# Substitutions in a nanobody directed at a YugN-like protein

The target was a YugN-like family protein from Priestia.

Target sequence: MKFEYAKFDSLKVDLDLLDEIMHQFGLVRAGQWDYERVTYDRKFEFQRDTFYLRVQGHAISGDVGGRHAVIHLMTPLLGKHYYPHGVEYGDGEYFPPSLVEQCEKILTQIKSQLETVQL

Starting nanobody, numbered sequentially along the chain: QVQLVESGGALVQPGGSLRLSCAASGFTSGIKEMRWYRQAPGKEREWVAGILSRSGFTSYEDSVEGRFTISRDDARNTVYLQMNSLKPEDTAVYYCAAVVKRSGEPAEQYWGQGTQVTVSS

Predicted starting complex, target first:
């Protein structure tokens, strides 16, 4: 699912600050193999299912590999992991309402800090 | 008490140069970046340049890249903006800002009072 009301797609933030803020809220970088895109994931286990809160962005200045980038954030996603096929982030997936509410709270706190330090 | 004080704003001719200074005081720790912004009459404030505290990496808004240079003197807690090849559209109040982030604490941005730069044609 998409968190369009979070309005992350208006935010431009330095990569170093973005990394620190995301880490504070338990979102872990998915590796540094893409020089133009960053991905942050937080894993949730709910009953027998695994879900990921994902925040992505793309470099509009500098380069992700060098930690010298300005990142334009994208709309956050929530996905369900389907073993062995991977994570589905598309529309029409069912998500537990309590998990969605928890993710909305996390995103609101992240947004507040990013807005304070955006370019 | 934290404080940012800009200086060096002046009236200059097109093609001229100017150096702005921003003296920081009262910051104990946690400055992650120093920035310059500007606000022209009737416009919103816009980011101009930044310098990261740890790496010293610099970044610039497209319209000033190649003409402006941000730099820092850690011994004096001062940030500079060297402005070359000035144009009338660079006319604005220029603001210094400090971005502060400490582990486990909210991020904050502190602002100076601003210094006027006027480029007359």
């Amino acid at each position: 699912m998409k968190f369009e009301y979070a309005k992350f797609d208006s935010l431009k933030v330095d990569l170093d600050l973005l990394d620190e803020i995301m880490h504070q809220f338990g979102l872990v970088r998915a590796g540094q193999w893409d020089y133009e895109r960053v991905t942050y994931d937080r894993k949730f286990e709910f009953q027998r299912d695994t879900f990921y809160l994902r925040v992505q962005g793309h470099a509009i200045s500098g380069d992700v590999g060098g930690r010298h980038a300005v990142i334009h954030l994208m709309t956050p996603l929530l996905g369900k992991h389907y073993y062995p096929h991977g994570v589905e982030y598309g529309d029409g997936e069912y998500f537990p309402p309590s998990l969605v509410e928890q993710c909305e709270k996390i995103l609101t706190q992240i947004k507040s800090q990013l807005e304070t330090v955006q370019l | 008490q934290v404080q940012l004080v800009e200086s060096g704003g002046a009236l200059v001719q097109p093609g001229g140069s100017l150096r702005l200074s921003c003296a920081a005081s009262g910051f104990t720790s946690g400055i992650k970046e120093m920035r310059w912004y500007r606000q022209a009459p009737g416009k919103e404030r816009e980011w101009v340049a930044g310098i990261l505290s740890r790496s010293g990496f610099t970044s610039y808004e497209d319209s000033v890249e190649g003409r402006f240079t941000i730099s820092r003197d850690d011994a004096r807690n001062t940030v500079y903006l060297q402005m070359n090849s000035l144009k009338p559209e660079d006319t604005a109040v220029y603001y210094c800002a400090a971005v502060v982030k400490r582990s486990g604490e909210p991020a904050e941005q502190y602002w100076g009072q601003g210094t006027q730069v006027t480029v007359s044609s």

All structures and effects on binding were computed, so they are plausible estimates rather than measurements.

## Arg35Tyr/Ala107Thr

Arg35Tyr/Ala107Thr gave a large predicted loss against the starting nanobody. In CDR1, Arg35 had formed a salt bridge with target Asp14 and hydrogen bonds to the target backbone at Val117 and Gln118. In CDR3, Ala107 had rested against target Ile21, its backbone hydrogen-bonded to Gln113. The mutant could not be placed reliably on the target.

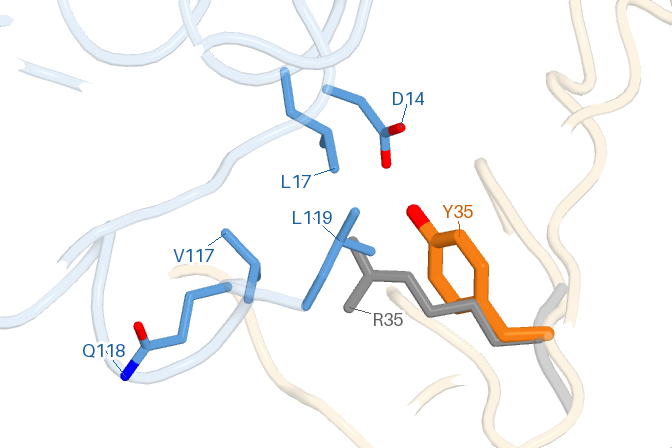
Arg35Tyr overlaid on the parent pose (old side chain gray, new orange), with target Asp14, Val117 and Gln118 in blue. The close-ups each come from a single predicted structure, whose polar contacts are dashed; the discussion ignores those that don't recur across predictions.

## Arg35Tyr

Arg35Tyr alone was predicted to be strongly deleterious, again with no dependable binding orientation. This substitution thus sufficed for a loss, probably because neutral tyrosine could not replace arginine's charge and multiple hydrogen-bond donors.

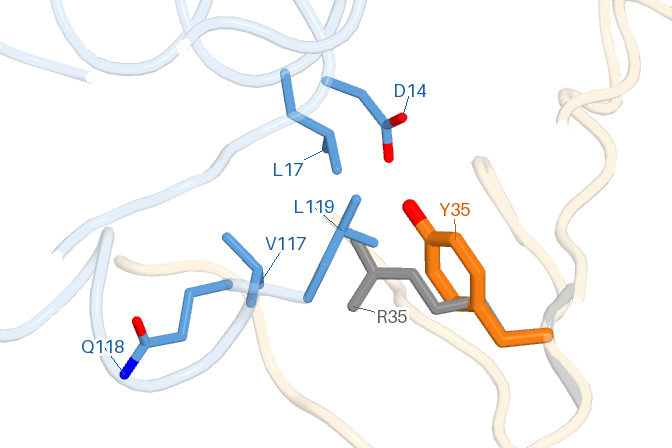
Arg35Tyr overlaid on the parent pose, near target Asp14, Val117 and Gln118.

## Phe57Tyr/Glu105Ala

Phe57Tyr/Glu105Ala was predicted to be neutral and was not retained. Either aromatic ring at CDR2 position 57 lay against target His68, while CDR3 residue 105 only grazed target Gln24 and Gln113, whether glutamate or alanine.

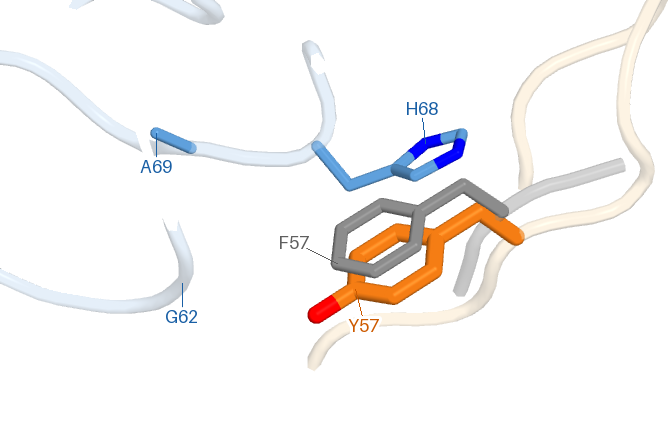
Phe57Tyr beside target Gly62, His68 and Ala69.

## Gln109Arg

Gln109Arg produced a predicted gain and entered the parent sequence. The CDR3 glutamine had scarcely reached target Thr116 and Gln118, whereas arginine hydrogen-bonded to the backbone of both and packed against Thr116. Its length and guanidinium group probably suited the exposed carbonyls where the target's last helix ends.

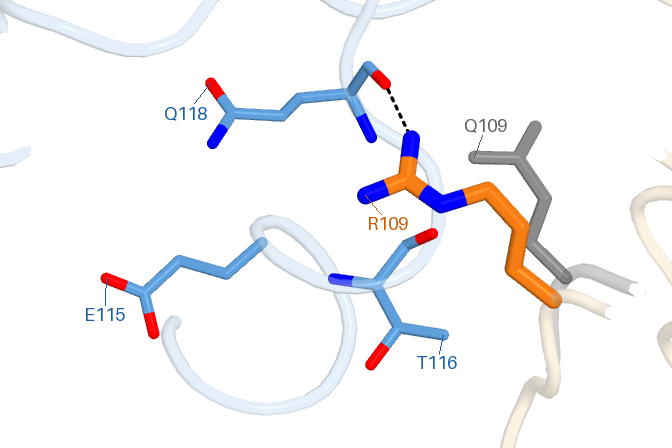
Gln109Arg with target Glu115, Thr116 and Gln118.

## Leu52Ile/Val99Ile

Leu52Ile/Val99Ile was predicted to be beneficial, and both substitutions were carried forward. The partners were unchanged: CDR2 residue 52 met target His68, and CDR3 residue 99 met target Leu17 and Val117. An extra carbon at 99 may have filled that hydrophobic patch better, but neither substitution was tested alone.

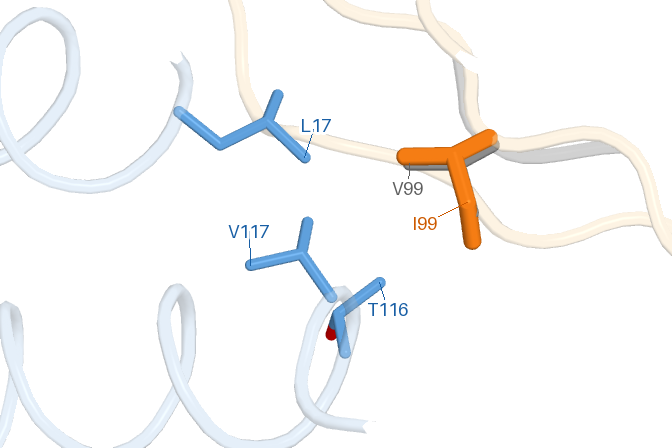
Val99Ile among target Leu17, Thr116 and Val117.

## Ala107Ser/Glu108Leu

A large predicted loss followed Ala107Ser/Glu108Leu in CDR3. Residue 107 exchanged its backbone hydrogen bond to target Gln113 for backbone and side-chain bonds to target Glu20, while residue 108 stayed peripheral. The nanobody shifted: despite new polar contacts, Lys32 left target Leu17, and Arg35 lost its bond to target Val117. The added hydrogen bonds apparently did not compensate for the displacement.

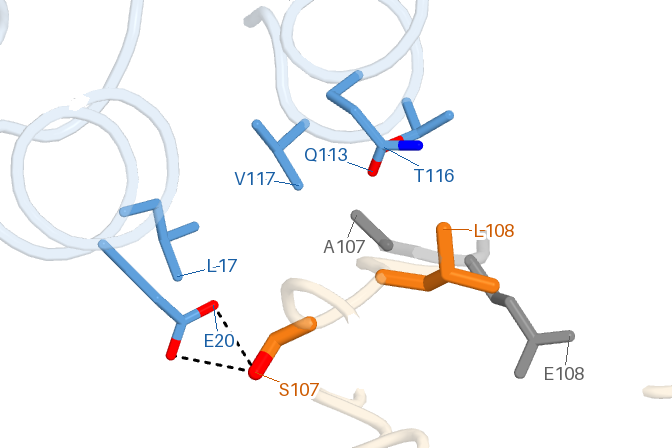
Ala107Ser/Glu108Leu with target Glu20, Gln113, Thr116 and Val117.

## Pro106Leu/Ala107Glu

Pro106Leu/Ala107Glu was predicted to be highly deleterious. In the parent, Pro106 had brushed target Gln113 and the Ala107 backbone had bonded to it, but the mutant yielded no trustworthy complex. A bulky, charged residue at 107 or a loosened CDR3 could have been responsible.

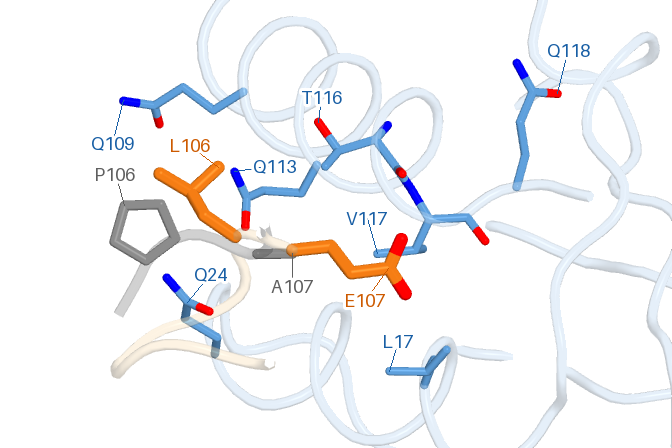
Pro106Leu/Ala107Glu overlaid on the parent pose, near target Gln24, Gln113 and Thr116.

## Ile99Val/Arg109Gln

The double reversion Ile99Val/Arg109Gln brought a predicted loss. Valine still contacted target Leu17 and Val117. Arg109, however, had by now been bonding to the target backbone at Glu115, Thr116 and Gln118, and glutamine kept only the Thr116 bond, which plausibly contributed.

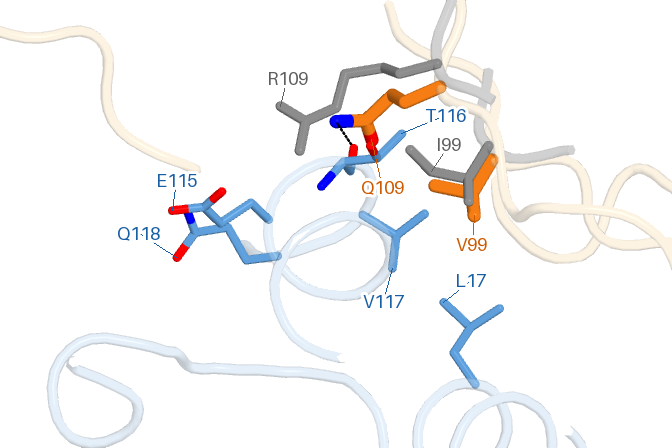
Ile99Val/Arg109Gln with target Leu17 and Glu115 through Gln118.

## Arg109Asn

With Arg109Asn, the predicted loss was large and the binding orientation became uncertain. Asparagine was probably too short to reach the target carbonyls, and it lacked the positive charge favored at a helix's C-terminal end.

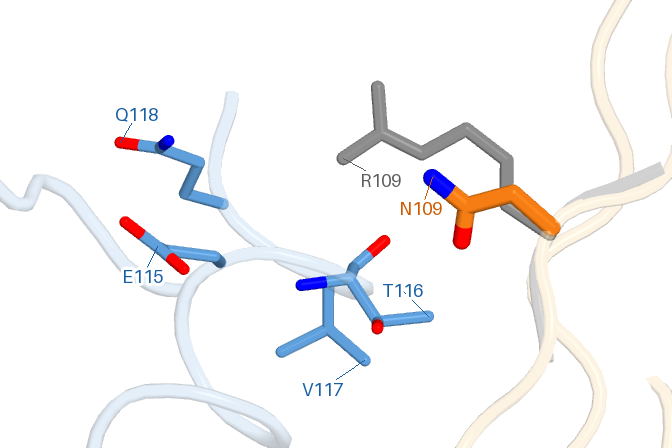
Arg109Asn overlaid on the parent pose, near target Glu115 through Gln118.

## Ile99Thr

Ile99Thr was predicted to be severely deleterious, leaving no reliable docking arrangement. Threonine resembles the previously tolerated valine in shape, so the likely problem was its polar hydroxyl facing the hydrophobic target residues Leu17 and Val117.

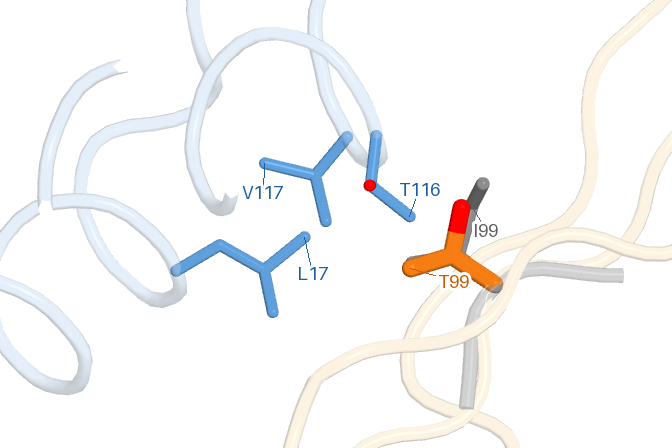
Ile99Thr with target Leu17, Thr116 and Val117.

## Lys32Tyr/Arg109Pro

Lys32Tyr/Arg109Pro caused a large predicted loss. In CDR1, tyrosine lay against target Asp16 and Leu17 but gave up lysine's salt bridge to Glu20. Proline touched target Thr116 without arginine's hydrogen bonds. The nanobody also moved, separating Ile99 from its hydrophobic partners and Lys101 from target Gln24.

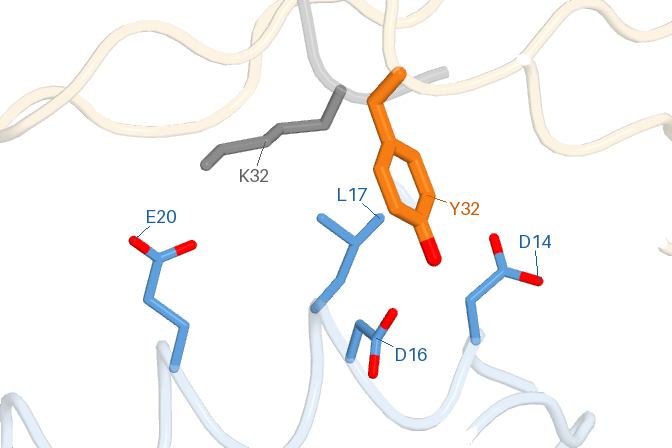
Lys32Tyr beside target Asp14, Asp16, Leu17 and Glu20.

## Pro106Gln

Pro106Gln left predicted binding essentially unchanged and was not kept. Glutamine packed against target Gln113, which proline had only skimmed, and neighboring Ala107 gained contact with target Thr116. Extra contact at this edge seemed to matter little.

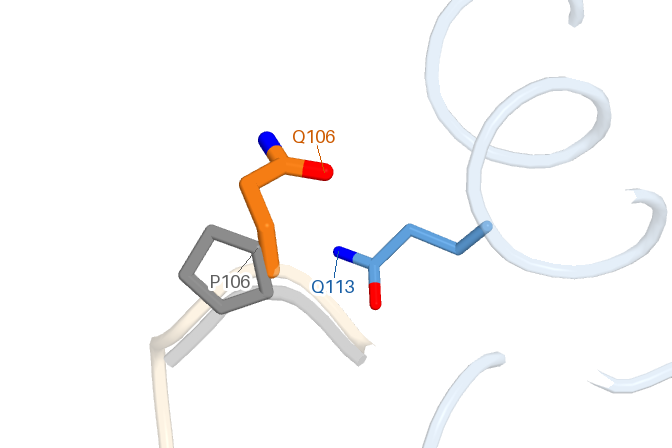
Pro106Gln next to target Gln113.

## Arg109Leu

Arg109Leu was predicted to be deleterious. The leucine side chain could not hydrogen-bond to the target backbone and hardly reached Thr116, suggesting that hydrophobic bulk was no substitute for arginine's polar tip.

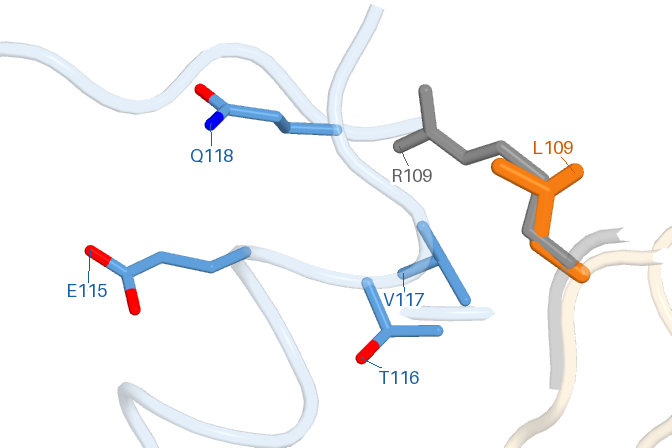
Arg109Leu with target Glu115 through Gln118.

## Lys101Tyr/Arg109Val

Lys101Tyr/Arg109Val resulted in a predicted loss. At CDR3 position 101, tyrosine preserved the contact with target Glu20 and the hydrogen bond to Gln24, and added packing against Ile21. Val109 touched target Thr116 but made none of arginine's backbone bonds, the likelier cause, although the substitutions were not separated.

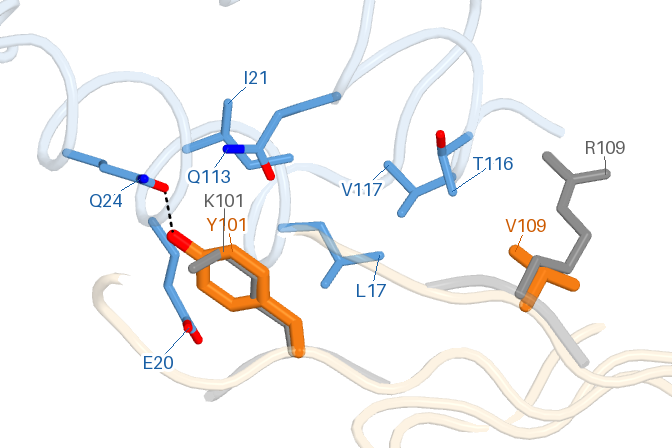
Lys101Tyr/Arg109Val with target Glu20, Ile21, Gln24 and Thr116.

## Arg35Tyr/Arg102Leu

For Arg35Tyr/Arg102Leu, the prediction was a large loss, with no credible complex. Arg102 in CDR3 had made only glancing contact with target Glu20, whereas Arg35 had engaged target Asp14 and Val117 through Leu119. The earlier single mutant suggested that Arg35Tyr was explanation enough.

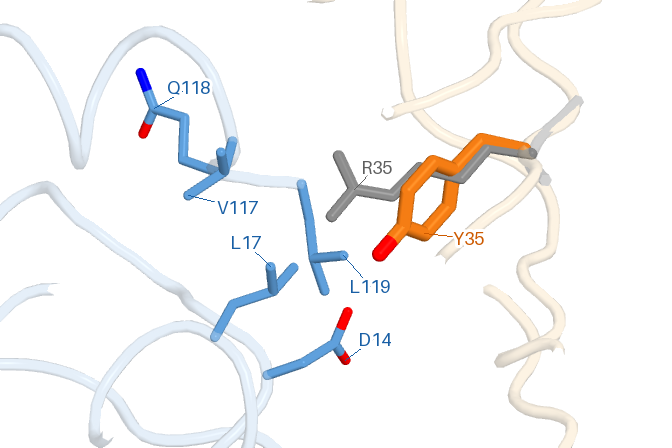
Arg35Tyr overlaid on the parent pose, near target Asp14 and Val117 through Leu119.

## Arg35Pro

Arg35Pro was predicted to be strongly deleterious, and the mutant's placement was unresolved. Like tyrosine, proline could not supply arginine's salt bridge to target Asp14 or its network of hydrogen bonds. It may also have distorted the nanobody backbone.

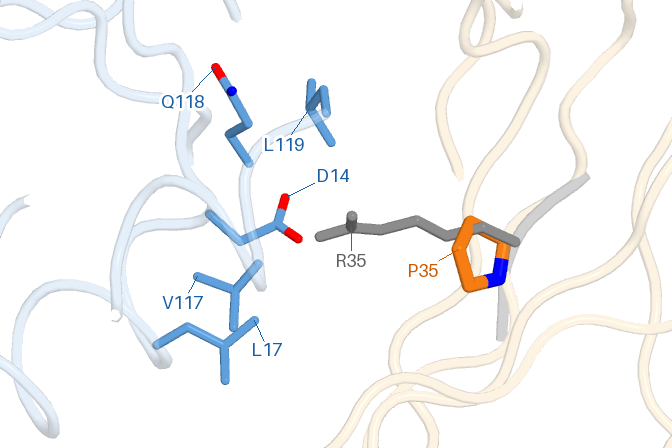
Arg35Pro overlaid on the parent pose, near target Asp14, Val117 and Gln118.

## Lys32Arg/Glu108Tyr

Lys32Arg/Glu108Tyr gave a predicted gain and became the parent sequence. Arg32 kept lysine's packing against target Leu17 and salt bridge to Glu20, while residue 108 remained marginal to target Thr116. Elsewhere, Lys101 gained a salt bridge to target Glu20, and Ile99 lost contact with target Leu17. Better charge complementarity may have helped, but the substituted residues' own contacts did not explain the gain.

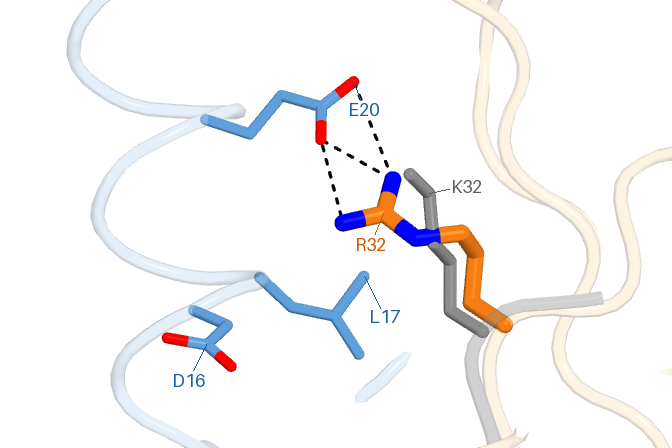
Lys32Arg beside target Asp16, Leu17 and Glu20.

## Arg102Tyr/Arg109Gln

Arg102Tyr/Arg109Gln led to a large predicted loss. Residue 102 stayed at the fringe of target Glu20, and Gln109 lost all of arginine's bonds to the target backbone, although Ile52 gained contact with target Asp14. The missing bonds probably mattered, but a contribution from Arg102Tyr could not be excluded.

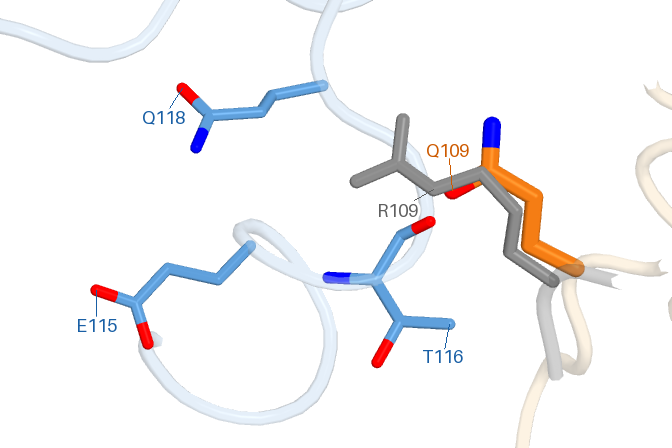
Arg109Gln with target Glu115, Thr116 and Gln118.

## The resulting design and the target's preferences

The best design was Lys32Arg/Leu52Ile/Val99Ile/Glu108Tyr/Gln109Arg. It showed a large predicted gain over the start, with an interface modelled at moderate confidence.

Final sequence: QVQLVESGGALVQPGGSLRLSCAASGFTSGIREMRWYRQAPGKEREWVAGIISRSGFTSYEDSVEGRFTISRDDARNTVYLQMNSLKPEDTAVYYCAAIVKRSGEPAYRYWGQGTQVTVSS

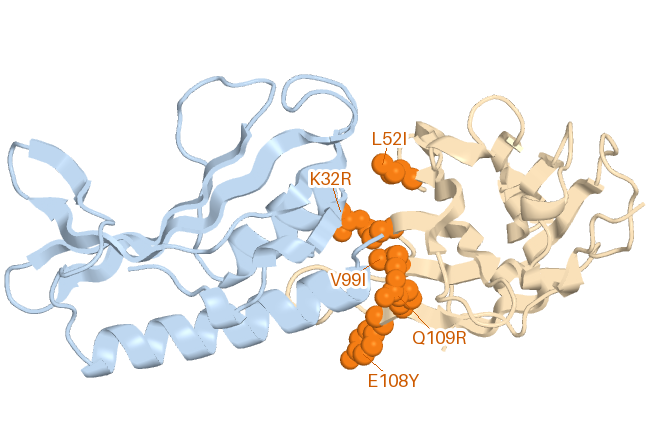
The final complex, with the target pale blue, the nanobody pale orange and substituted side chains as orange spheres.

The predictions favored arginine at nanobody positions 35 and 109, both bonding to the target's C-terminal backbone, with Arg35 also pairing with target Asp14. Positive side chains at 32 and 101 suited target Glu20. Position 99 called for a branched hydrophobic residue against target Val117, while framework Tyr37 and Trp47 covered target Leu119, and Ile52 and an aromatic residue at 57 met target His68.

Nanobody positions 105 and 106 appeared more tolerant. The predictions argued against replacing Arg35 or Arg109, against a polar residue at 99 and, less certainly because it was never changed alone, against enlarging Ala107.